# Reviewing nanobody mutations against a bacterial integrase DNA-binding domain

The site on this bacterial protein, an integrase DNA-binding domain-containing protein, posed a mixed chemical problem. Its strands, helix and loop placed apolar side chains next to charges of both signs, so a binder had to cover greasy surface without stranding polar groups. Nothing here was measured: every structure and outcome is a computed prediction.

Target sequence: MPRTVAPLTDTEIRKSKKQRLFDGGGLMLERLPSGARIWRLRYIRPSGARNRISLGAYPEVSLANARKRRDEVRALLRKGLELRRSSSPAVDGSE

Starting nanobody sequence: DVQLQASGGGSVQAGGSLRLSCVASQNITVNYALGWYRQVPGSQRERVALIDIVRADYAGSVEGRFTISRDNAKNSIYLQMNNLKPEDSAVYYCRAIMDDDYWGQGTQVTVSS

Residues are numbered sequentially along each chain, not by an antibody scheme. All mutations were in the binder, and each variant was compared with the parent sequence, the best design up to that point.

In the starting model, binder N31 paired backbone to backbone with target S54, while CDR3 lay against target A36, I38, R40 and G56. Binder Y37 and R95 engaged target E60, and D52 and D57 in CDR2 formed salt bridges with target R69.

## L50Q

L50Q, in CDR2, ranked better and was carried forward. The leucine had only grazed target L55, G56 and V61, whereas the glutamine hydrogen-bonded to the backbone of L55. An amide probably made better use of this position because it could satisfy a polar group on the target.

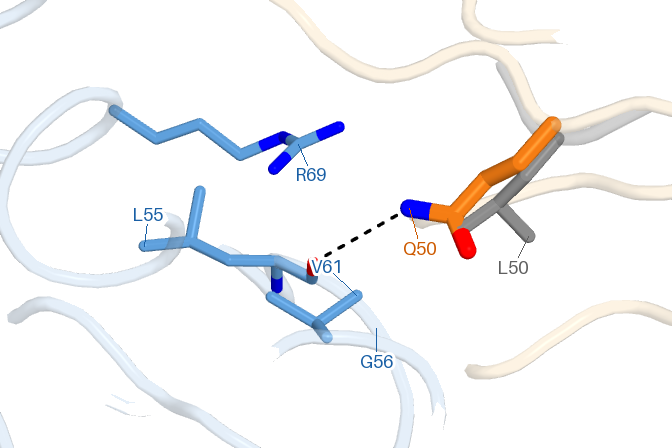
L50Q near target L55, G56, V61 and R69, with the old side chain gray, the new one orange and target residues blue. Each close-up shows one of several predicted models, with close polar atoms joined by dashes; only those that persist from model to model count as bonds in the text.

## Y32D+D52F

The pair Y32D+D52F also ranked better, becoming the parent sequence. Binder position 32, in CDR1, made only marginal contact with target S54 before and after. In CDR2, the salt bridge from D52 to target R69 gave way to a phenyl ring packed against target L55, R69 and V73.

Binder Q50 switched its hydrogen bond from the L55 backbone to R69, so that arginine still had a polar partner, while binder V54 lost its contact with target E72. Burial of the ring is a plausible source of the gain, although the two mutations were not separated.

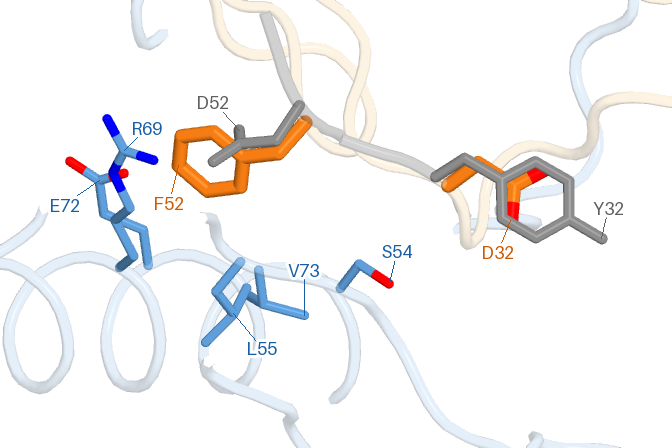
Y32D+D52F with target S54, L55, R69, E72 and V73.

## Q50L

Restoring leucine with Q50L ranked far worse, and Q50 stayed. No reliable binding arrangement emerged for this variant. Leucine could not supply the hydrogen bond to target R69, which may have mattered more now that binder D52 no longer paired with that charge.

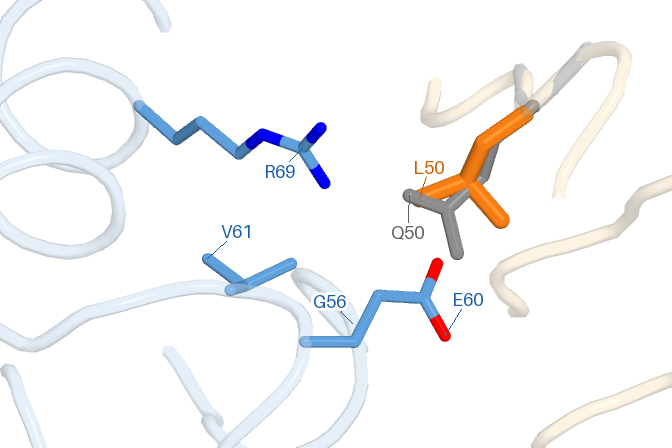
Q50L laid onto the earlier pose, near target G56, E60, V61 and R69.

## I53W

With I53W in CDR2, the design ranked better, and the tryptophan was kept. The binder's isoleucine had touched target I53, V73 and L83. The indole retained the contacts with target I53 and V73 and reached L77 in place of L83.

A broad ring seems to have suited this apolar patch between strand and helix. The gain came even though binder I97 lost a backbone hydrogen bond to target S54.

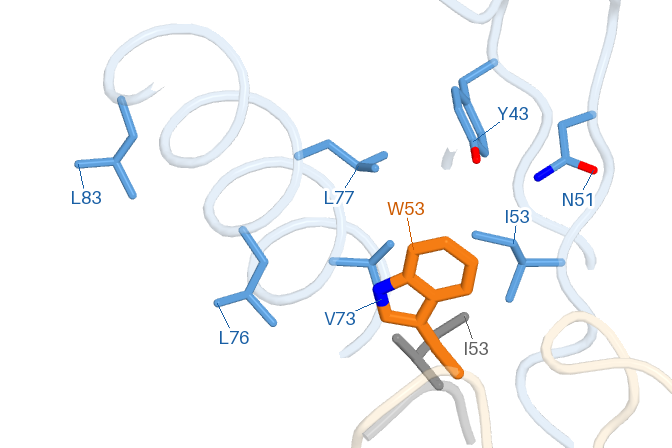
I53W among target Y43, N51, I53, V73, L76, L77 and L83.

## A33Y+D100G

A33Y+D100G ranked better and replaced the parent sequence. In CDR1, alanine had touched only target S54, but tyrosine extended along S54, L55 and G56. Glycine has no side chain, so target G56 plausibly left room for a flat ring against the strand.

In CDR3, D100G gave up packing on target L32 and S34 and hydrogen bonds to S34, leaving a faint contact with L32. Nearby, binder I97 regained its backbone hydrogen bond to target S54, and binder D99 gained one to target R40. Binder R47 also came close to the like charge of target R69. This variant alone could not divide the credit between its mutations.

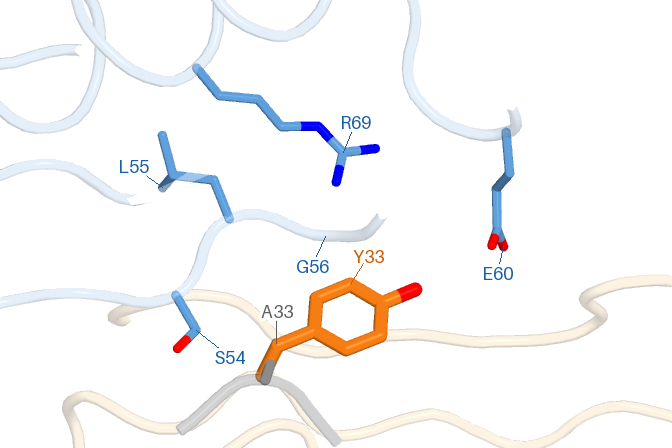
A33Y beside target S54, L55, G56, E60 and R69.

## F52L+I97Q

F52L+I97Q ranked far worse and was dropped. The complex could not be modelled with confidence, so the new contacts were unknown. Binder F52 had covered target L55, R69 and V73, and I97 in CDR3 had rested on target I38, S54 and G56. Shrinking the first and making the second polar could each have weakened the packing.

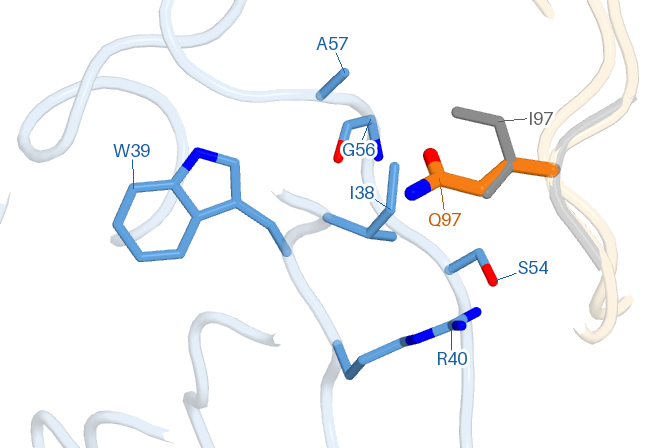
I97Q laid onto the earlier pose, near target I38, W39, R40, S54, G56 and A57.

## F52Q+G100W

Combining F52Q with G100W ranked far worse than the parent sequence. The glutamine traded the ring's packing for hydrogen bonds to target R69 and the S54 backbone, and the tryptophan settled against target L32 and P33.

The binder shifted, however. Its N31 lost the backbone pairing with target S54, and its Y33 left S54 and picked up V61. The new contacts apparently did not make up for the disturbed fit along the strand, though either mutation could have caused the movement.

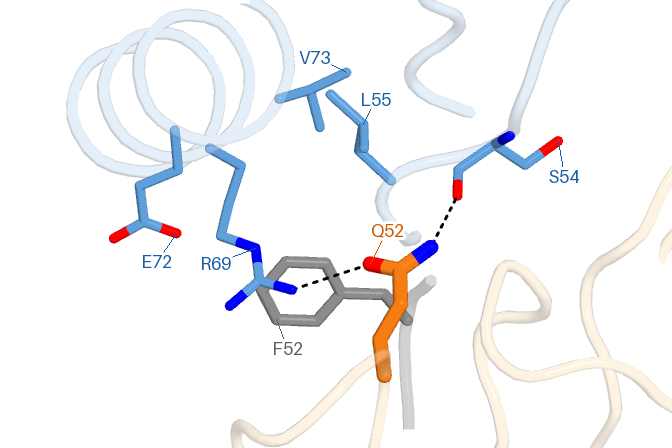
F52Q with target S54, L55, R69, E72 and V73.

## F52L

On its own, F52L ranked far worse. Leucine still met target L55 and R69 but no longer reached V73. Binder Y33 also lost its contact with target L55, while binder W53 gained one with L76.

Hydrophobicity alone was evidently insufficient, and the reach and flat shape of phenylalanine probably mattered. F52L could therefore account for the earlier F52L+I97Q result, leaving the effect of I97Q unknown.

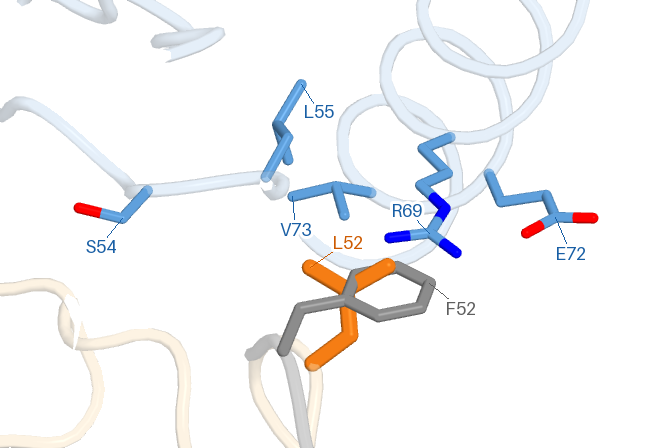
F52L with target S54, L55, R69, E72 and V73.

## F52R

Arginine at the same position, F52R, ranked far worse and yielded no dependable model of the complex. In the parent sequence's pose, it would have put a positive charge beside target R69 and removed the ring from L55 and V73. Both effects were likely to be unfavorable.

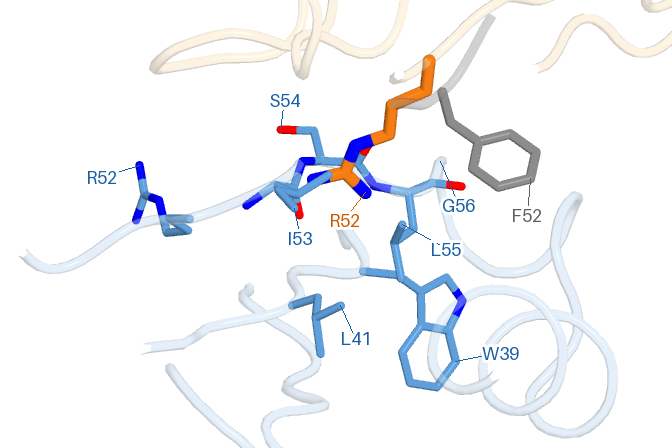
F52R laid onto the earlier pose, with target W39, L41 and the stretch from R52 to G56.

## Y33W+R95K

The Y33W+R95K variant ranked far worse, with its placement on the target left uncertain. Binder Y33 had lain along target S54 to G56, and R95 in CDR3 had formed a salt bridge with target E60. Tryptophan may have been too bulky for the strand surface, or lysine may have failed to reproduce the geometry of the arginine. The pair did not distinguish these explanations.

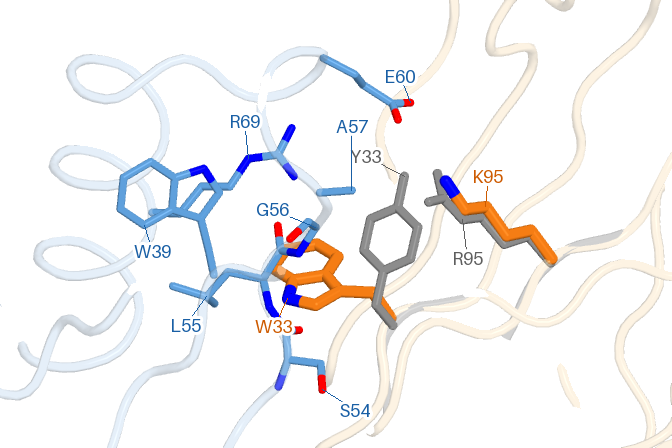
Y33W+R95K laid onto the earlier pose, near target W39, S54 to A57, E60 and R69.

## Y33R

Y33R ranked far worse as a single mutation. No convincing pose was found, so any explanation rests on what was removed. A flexible, charged side chain was probably a poor substitute for the ring that had covered target S54, L55 and G56, especially with target R69 nearby.

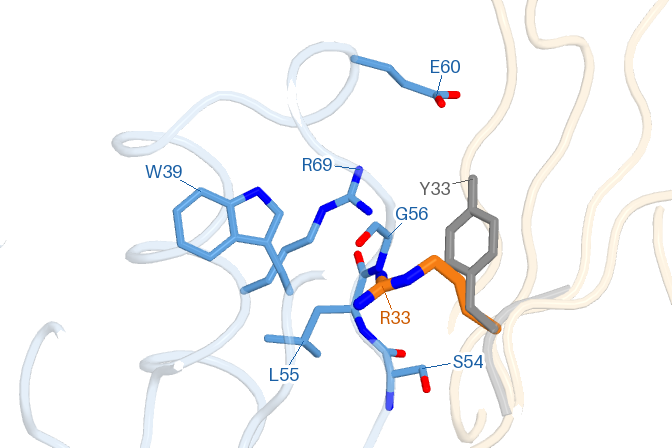
Y33R laid onto the earlier pose, near target W39, S54, L55, G56, E60 and R69.

## Y33L+F52W

Changing both rings through Y33L+F52W ranked far worse. The binder moved: its L33 lay on target L76 instead of the S54 to G56 stretch, and its W52 met target R45, P46 and L77 instead of L55, R69 and V73.

Binder Y37 and R47 lost contacts with target E60, and Q50 lost its hydrogen bond to target R69. Both replacements were hydrophobic, which suggests that shape helped hold the original pose, but neither could be blamed individually.

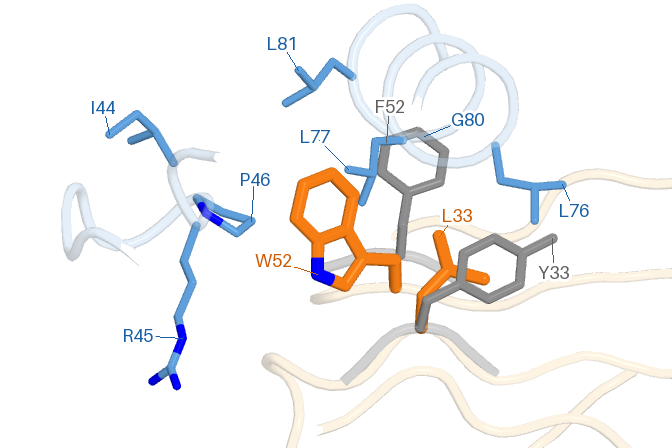
Y33L+F52W with the old binder laid onto the new pose, near target I44, R45, P46, L76, L77, G80 and L81.

## F52R+G100S

F52R+G100S ranked far worse and was not adopted. In a shifted pose, the binder's new arginine formed a salt bridge with target E72 but also lay against the positively charged R69. The ring's contacts with target L55 and V73 were gone, as was the hydrogen bond from binder Q50 to R69.

Serine, like glycine, only brushed target L32. Since F52R alone had also ranked far worse, the arginine was the likelier cause.

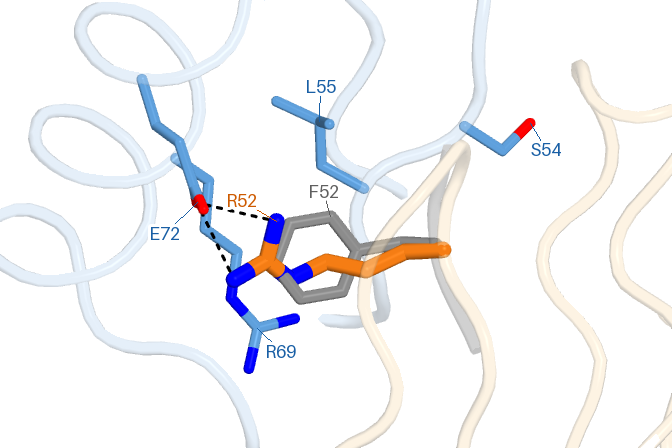
F52R with the old binder laid onto the new pose, beside target S54, L55, R69 and E72.

## G100R+D101G

In CDR3, G100R+D101G ranked far worse and gave no trustworthy pose. Binder G100 had contributed little direct contact, but D101 had packed against target A36 and I38. Removing that side chain may have cost packing or loosened the loop. The pair also made the loop more positive near target R40, and these effects could not be separated.

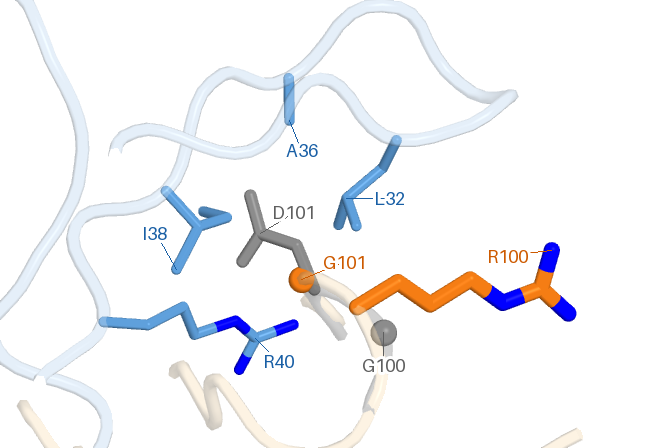
G100R+D101G laid onto the earlier pose, near target L32, A36, I38 and R40.

## R55Y

R55Y, in CDR2, ranked far worse, and the binder could no longer be placed with confidence. In the parent sequence, the arginine had made only slight contact with target E72, so the contacts did not explain a loss this large. Longer-range attraction or support of the loop's shape remained possibilities.

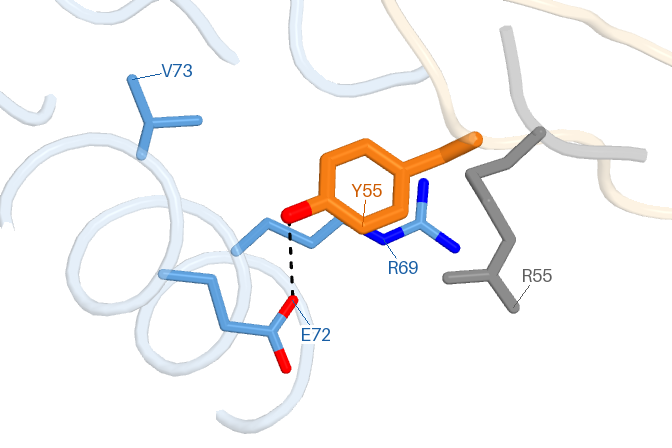
R55Y near target R69, E72 and V73.

## Q50N

Shortening the amide with Q50N ranked about the same, so the parent sequence was retained. Asparagine preserved the hydrogen bond to target R69. Binder Y33 gained a hydrogen bond to target E60 as binder R47 lost its salt bridge there, and binder W53 and R55 picked up target L76.

Set beside Q50L, this suggested that hydrogen bonding mattered more at binder position 50 than exact length.

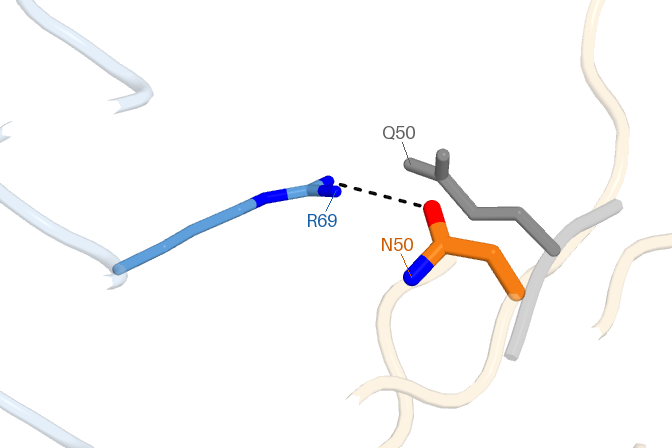
Q50N beside target R69.

## G100D

The reversion G100D ranked level with the parent sequence, and glycine remained. Aspartate recovered its packing on target L32 and S34 and its hydrogen bonds to S34, while binder D99 lost its backbone hydrogen bond to target R40. Binder R55 gained a contact with target L76.

These exchanges appeared to cancel out. Because Y33 was present with either residue at position 100, the earlier gain from A33Y+D100G most likely came from the tyrosine.

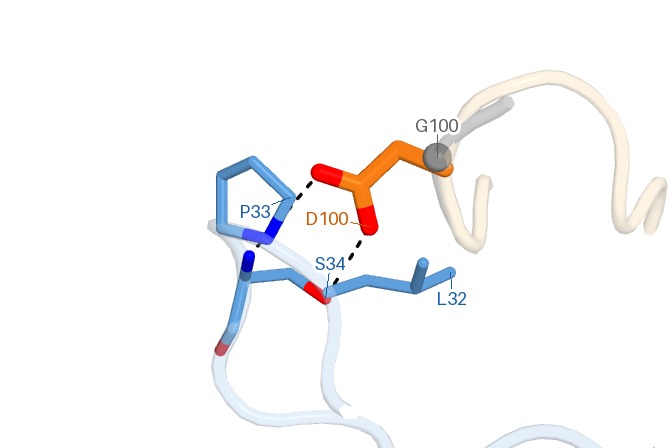
G100D near target L32, P33 and S34.

## What the predictions favor at this site

The best design was the one reached with A33Y+D100G, carrying Y32D+A33Y+L50Q+D52F+I53W+D100G in all. It ranked far better than the start, and its interface was predicted with confidence.

Final nanobody sequence: DVQLQASGGGSVQAGGSLRLSCVASQNITVNDYLGWYRQVPGSQRERVAQIFWVRADYAGSVEGRFTISRDNAKNSIYLQMNNLKPEDSAVYYCRAIMDGDYWGQGTQVTVSS

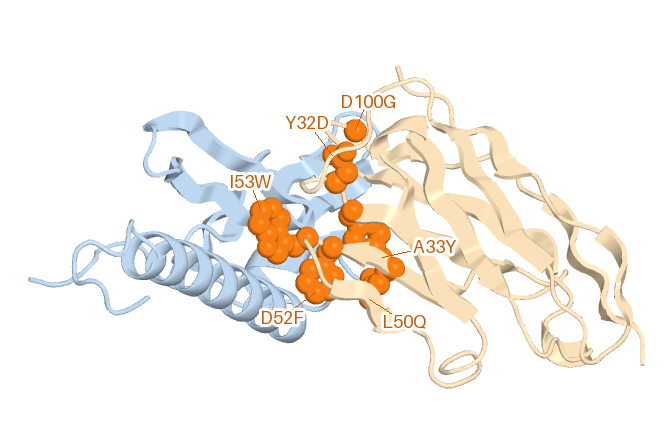
The whole final complex, with the target pale blue, the binder pale orange and side chains that differ from the start as orange spheres.

The predictions favored aromatic side chains across the strand and adjoining helix: binder Y33 along target S54 to G56, F52 against target L55, R69 and V73, and W53 against target I53, V73 and L77. Beside them, an amide at binder position 50, either glutamine or asparagine, gave target R69 a hydrogen-bonding partner.

Around this core, the final model held target S54 through backbone hydrogen bonds from binder N31 and I97, and target R40 through those from M98 and D99. Binder Y37, R47 and R95 engaged target E60, D99 formed a salt bridge with target R52, and I97 and D101 covered target I38. None of these binder residues was tested singly, so their individual importance remained uncertain. Binder position 100 accepted glycine or aspartate.

The predictions argued against leucine at binder position 50 once F52 was present, leucine or arginine at 52, arginine at 33 and tyrosine at 55. They also disfavored the combinations that displaced the binder, even when the shifted pose offered new hydrogen bonds or a salt bridge.